# Nanobody side-chain swaps against an archaeal DUF424 protein

The target is a DUF424 domain-containing protein from Archaea.

Target sequence: MSWFFIKLHTSPNGVVLAVCDAELLGKTIEAEDGLKLEVSEKFYGGEKVDEEELIRLLSEASFSNLLGEKAVKIAIDNGFAHPNSVISFGGVPHLIIMHL

Starting nanobody, numbered sequentially along the chain: QVQLAESGGGLVQAGGSLRLSCAASGRDFSTYLMGWFRQAPGKERDFVAGIQAFPESTYYADSVKGRFTITRDNYKNTLYLQMDSLKPEDTAVYYCKGYIFNIRTQKFEDVWGQGTLVTVSS

The two are predicted to dock like this:
């Protein structure tokens, strides 16, 4: 059973859903060139949800920011984004989904 | 599409200061993570400093801690590197790098600037 942290951010332009694999929260990911990305609790650190709830939330969001192999795979497997939209940062998949 | 342009390099005496700028230009992008790198003659490109949004966090190579300061102006989409107490070993071409979200393609991209030369004389 895979777990995810999600946080909803409300803006005038819609709802932004931030998602990361649960094990990533609070960690720092380092790219091979030395750049570091903190998986910030302020941005990703909301509620803990399972795969079924994540799929439901992805269907409702105007904008989704997904970080992690498991979260990104769920989005791809359920048709929310094409694999070509995924990029790797320090070996960790990172995906933005926008409904424009 | 997104372009990074460095400026502010030049010749300076050891112990002196320089401020480098990196202007990000283009349409439909958001900067997520930015950094400075440098390459001395005959060496590989090395990390100098990085800055992240949400929350804002800064990171420095050990060799520049306490001497260099990275900042950014989100309004101008400009990254800065304030270099104080410069040493001859800081001589290098300094490059700006961005981990930038392209809104139009919905992808993160690694973007490099062209570089600006800093020469520190003894």
């Amino acid at each position: 059973m895979s777990w995810f942290f999600i946080k909803l951010h409300t803006s005038p332009n819609g709802v932004v859903l931030a998602v990361c694999d649960a094990e990533l929260l609070g960690k720092t990911i380092e790219a091979e060139d030395g750049l570091k990305l903190e998986v910030s609790e302020k941005f990703y650190g909301g509620e803990k949800v399972d795969e079924e709830e994540l799929i439901r939330l992805l269907s409702e969001a105007s904008f989704s920011n997904l970080l992690g192999e498991k979260a990104v795979k769920i989005a791809i497997d359920n048709g929310f984004a094409h694999p070509n939209s995924v990029i790797s940062f320090g070996g960790v998949p990172h995906l933005i989904i926008m409904h424009l | 599409q997104v372009q990074l342009a460095e400026s502010g390099g030049g010749l300076v005496q050891a112990g002196g200061s320089l401020r480098l700028s990196c202007a990000a230009s283009g349409r439909d992008f958001s900067t997520y993570l930015m950094g400075w790198f440098r390459q001395a003659p005959g060496k590989e490109r090395d990390f100098v400093a990085g800055i992240q949004a949400f929350p804002e966090s800064t990171y420095y190579a050990d060799s520049v801690k306490g001497r260099f300061t990275i900042t950014r102006d989100n309004y101008k989409n400009t990254l800065y590197l304030q270099m104080d107490s410069l040493k001859p070993e800081d001589t290098a071409v300094y490059y700006c790098k961005g981990y930038i979200f392209n809104i139009r393609t919905q992808k993160f991209e690694d973007v490099w600037g062209q570089g600006t030369l800093v020469t520190v004389s003894s």

Every structure and binding effect here is computed rather than measured.

## Leu33 to Val and Pro55 to Gly

Does swapping Leu33 to Val and Pro55 to Gly damage binding?

Prediction: It does; binding suffers, and the starting design remains the parent.

In the parent, Leu33 in CDR1 packs against the target's Leu35, Lys36 and Phe89, while Pro55 in CDR2 rests on its Ser40. The new design has no reliable docked position. Valine's shorter reach or glycine's flexibility could be responsible.

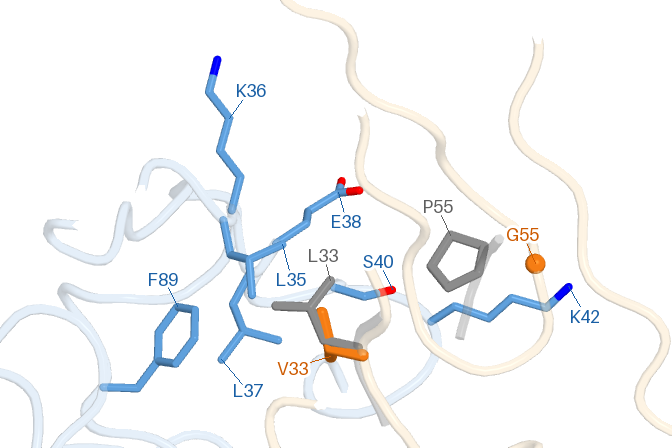
Leu33 to Val and Pro55 to Gly, overlaid on the parent's pose near target Leu35, Lys36, Ser40 and Phe89, with old side chains gray, new ones orange and target residues blue. Only one of the repeated predictions is pictured each time, with dashes for its possible hydrogen bonds; the text follows the consensus of the predictions, so the two can differ.

## Asp110 to Tyr

True or false: swapping Asp110 to Tyr strengthens binding.

Prediction: True; binding improves greatly, and this design becomes the parent.

Asp110 in CDR3 makes no lasting contact. Tyrosine lies against Ile87 and Phe89 on a target strand, and its ring probably suits this hydrophobic patch much better than a small charged group. The gain comes even though binder Lys97 stops packing on target Asp33.

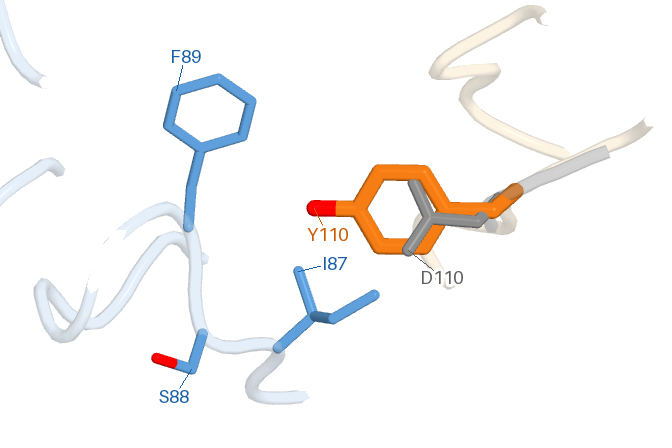
Asp110 to Tyr, with target Ile87, Ser88 and Phe89.

## Lys97 to Trp and Ile103 to Val

How does swapping Lys97 to Trp and Ile103 to Val affect binding?

Prediction: Unfavourably; binding suffers badly, and the parent stays.

Within CDR3, Lys97 forms a salt bridge with the target's Asp33 and touches its Leu35, while Ile103 meets its Met98. The variant cannot be placed with confidence. Bulky, uncharged tryptophan cannot keep the salt bridge, a plausible cause, though the smaller valine may contribute.

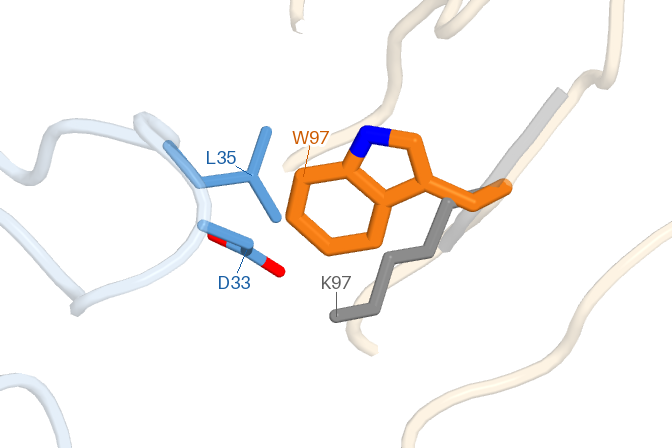
Lys97 to Trp, overlaid on the parent's pose beside target Asp33 and Leu35.

## Leu33 to Lys and Pro55 to Phe

Is binding harmed by swapping Leu33 to Lys and Pro55 to Phe?

Prediction: It is, severely. Neither swap is kept.

In this parent, Leu33 sits against target Lys36, Leu37 and Phe89, and Pro55 against target Ser40 and Lys42. No dependable pose emerges for the variant. Lysine would bring charge into a largely hydrophobic spot beside another lysine, and phenylalanine would remove proline's backbone constraint. Either could matter.

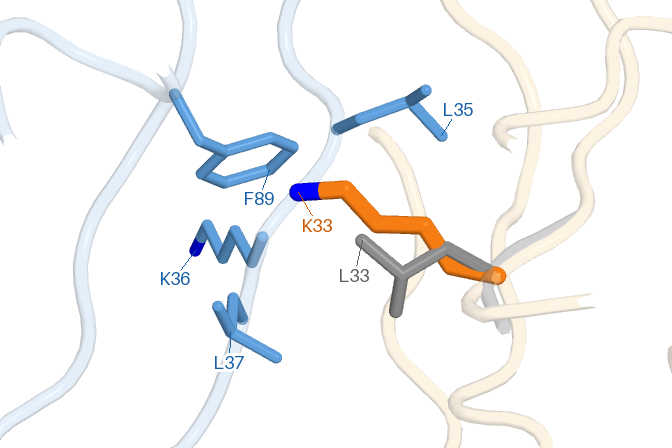
Leu33 to Lys, overlaid on the parent's pose among target Leu35, Lys36, Leu37 and Phe89.

## Gln106 to Gly

True or false: swapping Gln106 to Gly tightens binding.

Prediction: False; binding gets weaker, so glutamine stays.

Gln106 in CDR3 leans on the target's Met98. Glycine loses that contact and only grazes target Ser85 and Ile96. Removing the side chain probably leaves the methionine less covered and may loosen the loop.

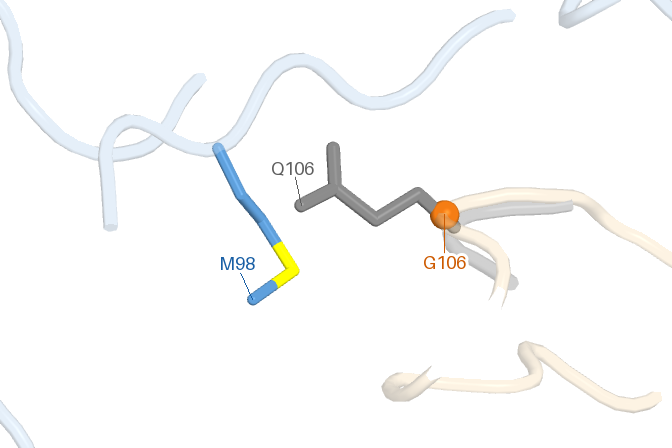
Gln106 to Gly, with target Met98.

## Ile103 to Tyr

What is the effect of swapping Ile103 to Tyr?

Prediction: Favourable; binding improves greatly. This design, now carrying Tyr103 and Tyr110, is the new parent.

Isoleucine at this CDR3 position reaches only the target's Met98. Tyrosine keeps that contact and adds target Phe63. Its longer, flat side chain appears to span both hydrophobic strand residues.

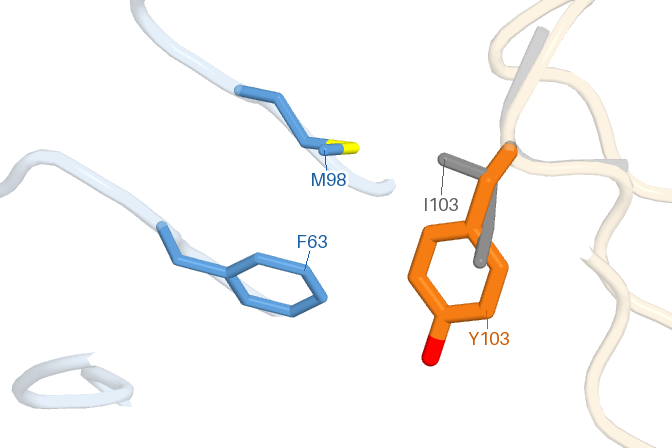
Ile103 to Tyr, with target Phe63 and Met98.

## Pro55 to Leu

Does swapping Pro55 to Leu damage binding?

Prediction: It does; binding suffers, and proline is retained.

Leucine keeps proline's contacts with target Ser40 and Lys42 and adds Glu38, so lost contacts do not explain the result. Proline may help hold CDR2 in shape, and these polar neighbours offer a larger hydrophobic side chain little in return.

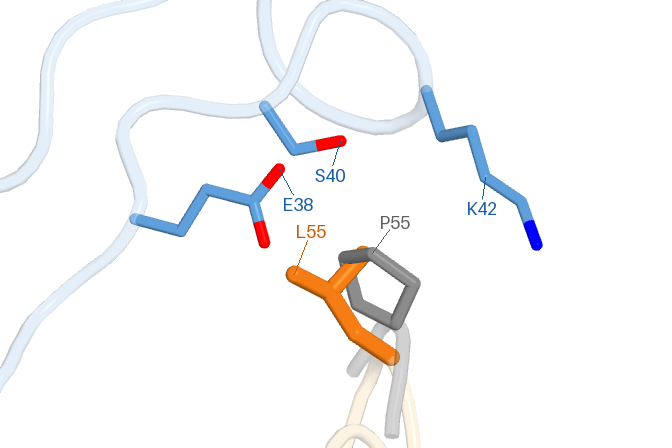
Pro55 to Leu, with target Glu38, Ser40 and Lys42.

## Lys107 to Leu and Phe108 to Ser

True or false: swapping Lys107 to Leu and Phe108 to Ser strengthens binding.

Prediction: False; binding is essentially unchanged, and the parent stands.

Both positions are in CDR3. Leu107 touches target Ser85, as lysine does. Phe108 covers target Ile87, His94 and Ile96, but serine keeps only Ile87, while binder Tyr32 picks up His94. That new contact or Leu107 may offset the loss, or the ring may simply be dispensable.

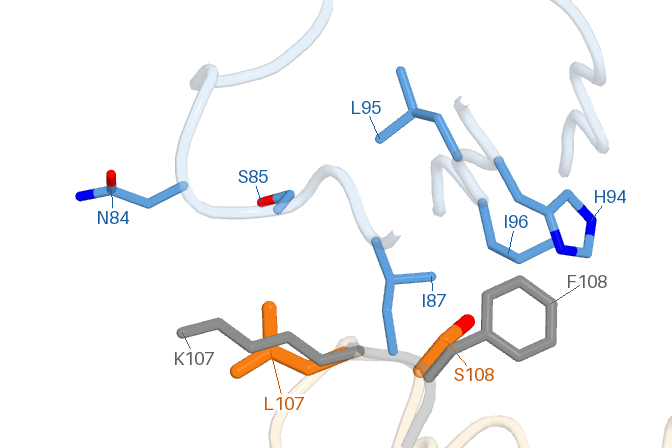
Lys107 to Leu and Phe108 to Ser, with target Asn84, Ser85, Ile87, His94, Leu95 and Ile96.

## Tyr110 to Asp

How does swapping Tyr110 to Asp affect binding?

Prediction: Unfavourably; binding drops sharply, so tyrosine stays.

In this parent, Tyr110 packs against target Ile87 and Phe89 and hydrogen-bonds to the backbone of Ser88. Aspartate holds none of these, and binder Lys107 also leaves target Ser85. This reversal of the earlier swap supports the value of tyrosine even with Tyr103 present.

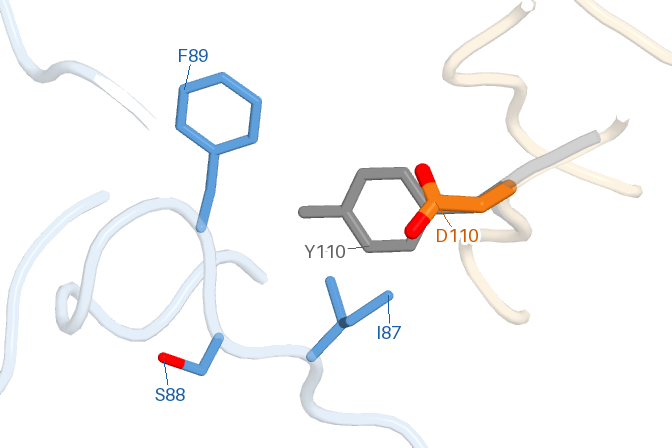
Tyr110 to Asp, with target Ile87, Ser88 and Phe89.

## Gln52 to His and Tyr59 to Val

Does binding suffer when Gln52 is swapped to His and Tyr59 to Val?

Prediction: It does, and heavily. The parent is unchanged.

These CDR2 residues grip one target strand. Gln52 contacts Leu37 and Glu38, and Tyr59 contacts Leu35 and Lys36, with hydrogen bonds to the backbone of Glu38 and Lys36 respectively. The variant's docking is uncertain. Histidine's different geometry and valine's short, nonpolar side chain may disrupt those bonds, but their effects cannot be separated.

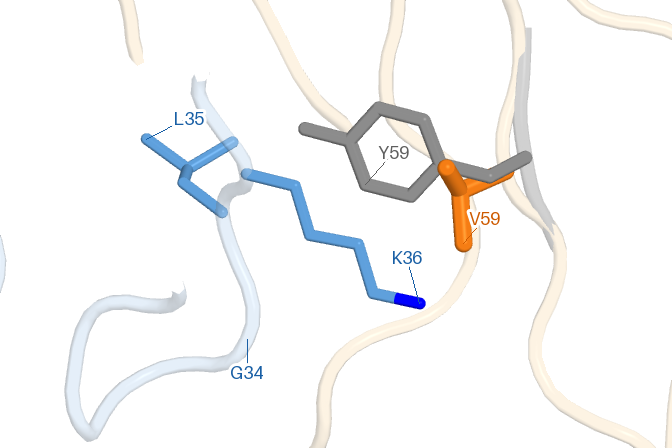
Tyr59 to Val, overlaid on the parent's pose beside target Gly34, Leu35 and Lys36.

## Phe54 to Leu

True or false: swapping Phe54 to Leu improves binding.

Prediction: False; binding gets much weaker, and the swap is dropped.

Phe54 in CDR2 packs against Phe43 in a target helix, which leucine hardly reaches. Both binder side chains are hydrophobic, so the ring's size and flat face are probably what counts.

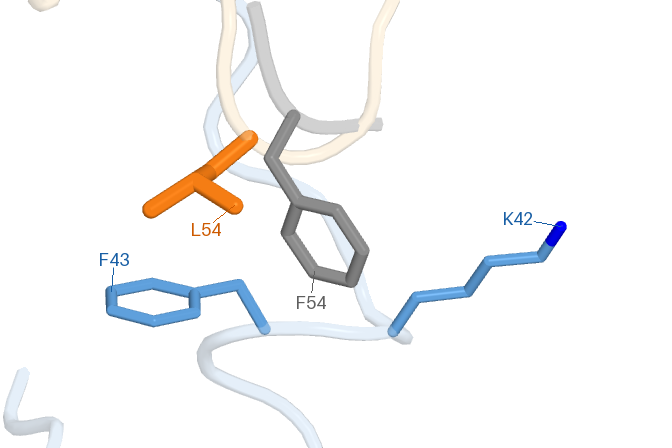
Phe54 to Leu, with target Lys42 and Phe43.

## Pro55 to Ile

What does swapping Pro55 to Ile do to binding?

Prediction: The effect is unfavourable; binding weakens, and the parent stays.

Like leucine, isoleucine adds target Glu38 to the Ser40 and Lys42 contacts. Elsewhere, binder Lys107 loses target Ser85. With two single swaps pointing the same way, proline's backbone shape seems more useful here than extra contact.

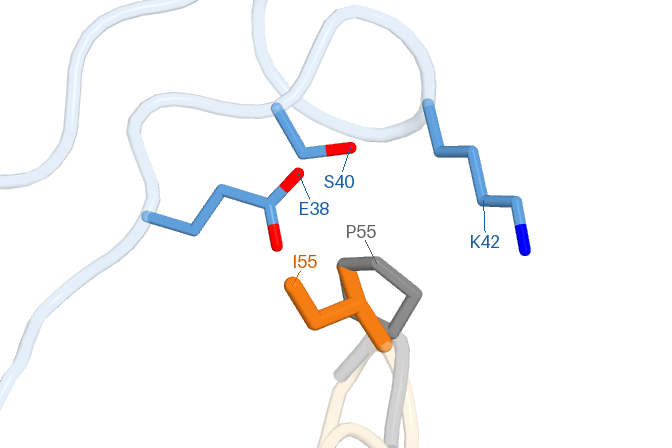
Pro55 to Ile, with target Glu38, Ser40 and Lys42.

## Phe54 to Tyr

Does swapping Phe54 to Tyr damage binding?

Prediction: It doesn't; binding is stable. With no clear gain, the parent keeps phenylalanine.

Tyrosine meets the target's Phe43 just as phenylalanine does. Set beside the leucine result, this suggests that the aromatic ring matters and an added hydroxyl is merely tolerated.

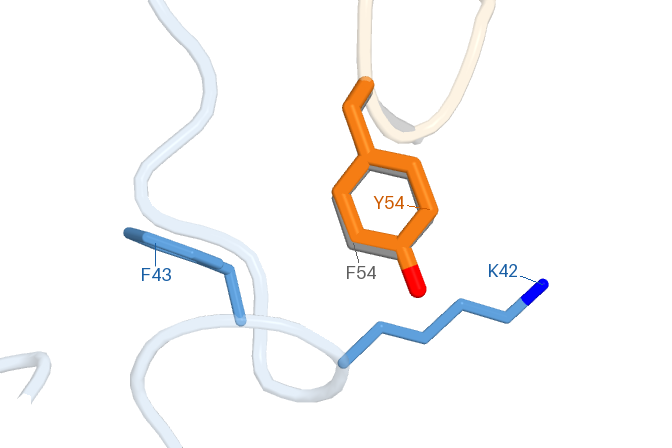
Phe54 to Tyr, with target Lys42 and Phe43.

## Tyr99 to Asp

True or false: swapping Tyr99 to Asp strengthens binding.

Prediction: False; binding gets far weaker, and Tyr99 remains.

Tyr99 in CDR3 packs against target Ile87, Phe89 and His94 and hydrogen-bonds to His94. Aspartate gives all this up and just brushes target Ile96.

The change also spreads. Binder Pro55 loses target Ser40, Gln106 loses Met98, and Tyr110 loses its bond to Ser88, while binder Leu33 and Phe47 gain target Leu35. Tyr99 appears to be an anchor that helps seat the rest of the interface.

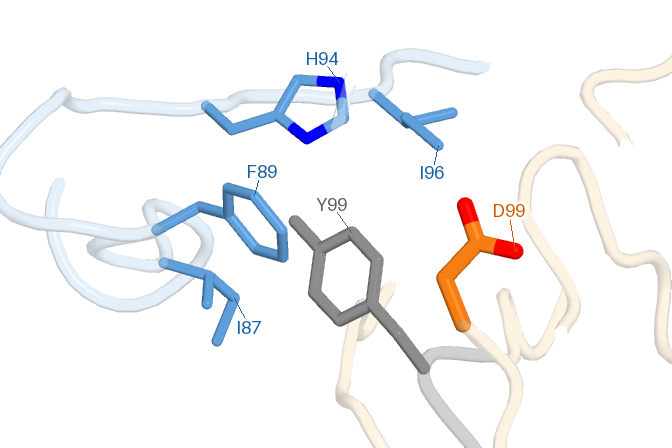
Tyr99 to Asp, with target Ile87, Phe89, His94 and Ile96.

## Leu33 to Ile and Phe108 to Leu

What is the effect of swapping Leu33 to Ile and Phe108 to Leu?

Prediction: Favourable; binding improves, and both swaps join Tyr103 and Tyr110 in the new parent.

Ile33 keeps target Leu37 and Phe89 and trades Lys36 for Leu35, so its partners are all hydrophobic. Leu108 keeps target Ile87, His94 and Ile96 and adds Leu95. Both may fit their sites more closely, but neither can be credited alone.

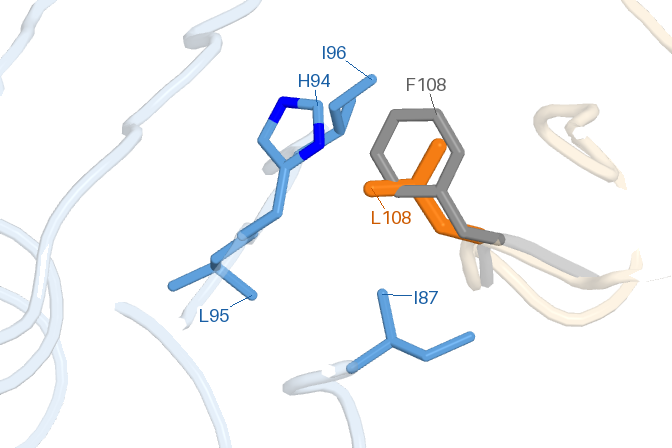
Phe108 to Leu, with target Ile87, His94, Leu95 and Ile96.

## Phe54 to Tyr, alongside Ile33 and Leu108

In this parent, does swapping Phe54 to Tyr harm binding?

Prediction: It doesn't; binding holds steady, and the parent is retained.

Tyrosine keeps target Phe43 and this time also touches Lys42. The extra contact brings no clear benefit, which again points to the ring as the useful part.

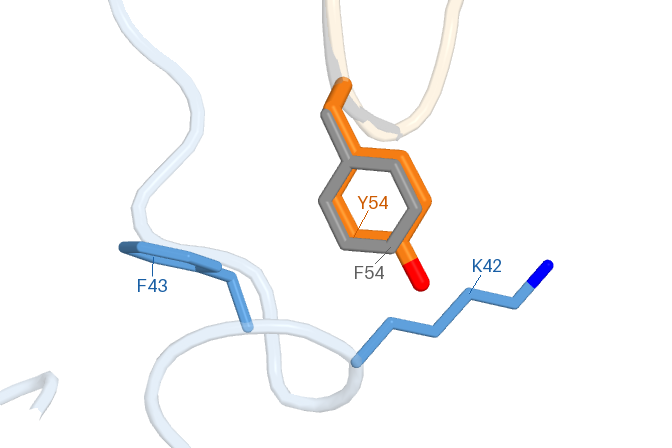
Phe54 to Tyr, with target Lys42 and Phe43.

## Tyr59 to Pro and Glu109 to Arg

True or false: swapping Tyr59 to Pro and Glu109 to Arg tightens binding.

Prediction: False; binding gets weaker, and neither swap carries forward.

Pro59 still touches target Lys36 but loses tyrosine's backbone hydrogen bond and its contact with Leu35. Position 109 in CDR3 only skims target Ile87 with either side chain. Binder Phe47 gains target Leu35 as Lys97 loses it, and Leu108 leaves target Leu95. The contacts point toward position 59, though the charge reversal may also count.

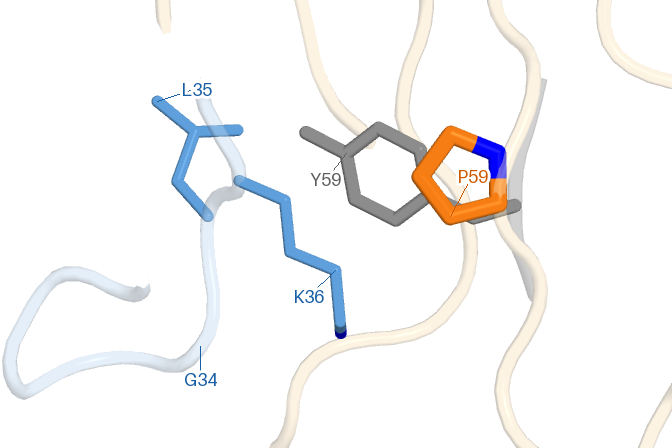
Tyr59 to Pro, with target Gly34, Leu35 and Lys36.

## Tyr32 to Arg and Leu108 to Thr

How does swapping Tyr32 to Arg and Leu108 to Thr affect binding?

Prediction: Unfavourably; binding suffers greatly, and the parent stands.

Tyr32 in CDR1 rests on target Ile96, whereas arginine meets Phe43 instead. Thr108 keeps only target Ile87, losing His94, Leu95 and Ile96, and binder Lys107 leaves target Ser85. Serine at 108 was tolerated in a design that kept Tyr32, so the cost may come from Arg32 or from changing both positions together.

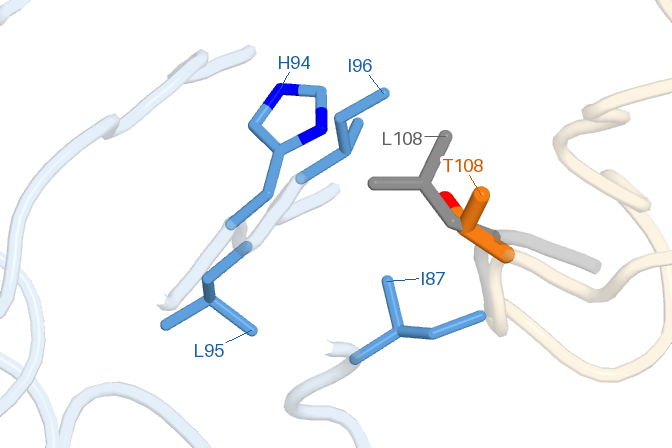
Leu108 to Thr, with target Ile87, His94, Leu95 and Ile96.

## Gly35 to Phe

Does swapping Gly35 to Phe damage binding?

Prediction: It does; binding suffers severely, and glycine is kept.

The binder's Gly35 in CDR1 makes only glancing contact with the target's Leu35. With phenylalanine, no convincing complex is found. There is probably no room for a ring, which could crowd the target or neighbouring binder side chains.

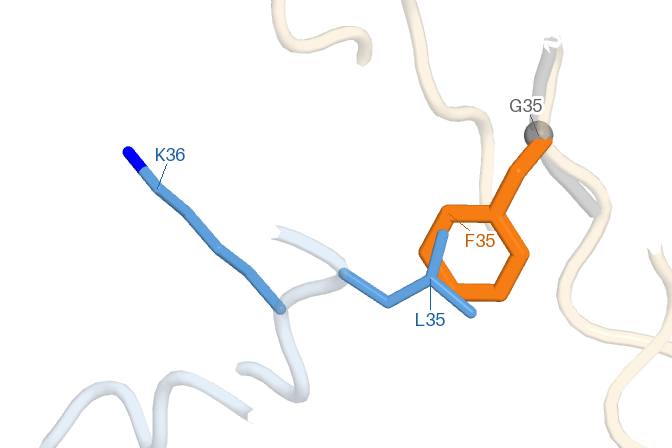
Gly35 to Phe, overlaid on the parent's pose beside target Leu35 and Lys36.

## The resulting design

The best design carries Leu33 to Ile, Ile103 to Tyr, Phe108 to Leu and Asp110 to Tyr. It is predicted to bind far better than the starting nanobody, with a confidently modelled interface.

Its sequence is: QVQLAESGGGLVQAGGSLRLSCAASGRDFSTYIMGWFRQAPGKERDFVAGIQAFPESTYYADSVKGRFTITRDNYKNTLYLQMDSLKPEDTAVYYCKGYIFNYRTQKLEYVWGQGTLVTVSS

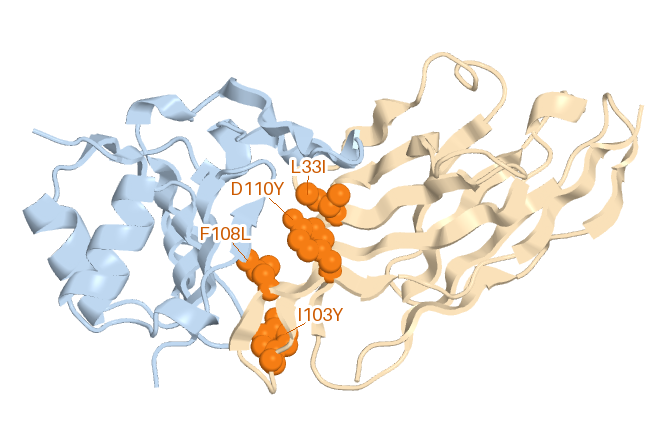
The whole final complex, with the target pale blue, the binder pale orange and the side chains that differ from the start as orange spheres.

## What this target wants from a binder

Above all, the predictions favour aromatic side chains on the target's hydrophobic patches. Binder Tyr99 and Tyr110 cover target Ile87 and Phe89 while hydrogen-bonding to His94 and the Ser88 backbone respectively. Binder Tyr103 spans target Phe63 and Met98, beside the unvaried Phe101, and Gln106 adds useful contact with Met98. At binder position 54, either phenylalanine or tyrosine suits target Phe43.

The predictions also favour Ile33 and Leu108 as a pair of aliphatic side chains against the target's strands, along with proline at 55 and glycine at 35. Evidence from paired swaps is less direct, but supports keeping binder Tyr32, the Lys97 salt bridge to target Asp33, and the Gln52 and Tyr59 hydrogen bonds to the target's backbone.

The modelled results argue against aspartate at binder positions 99 and 110, losing the ring at 54, removing the side chain at 106, replacing Pro55, and adding a bulky ring at 35. Extra contacts seem to pay when they extend hydrophobic packing, whereas those gained with the target's charged Glu38 and Lys42 bring no predicted benefit.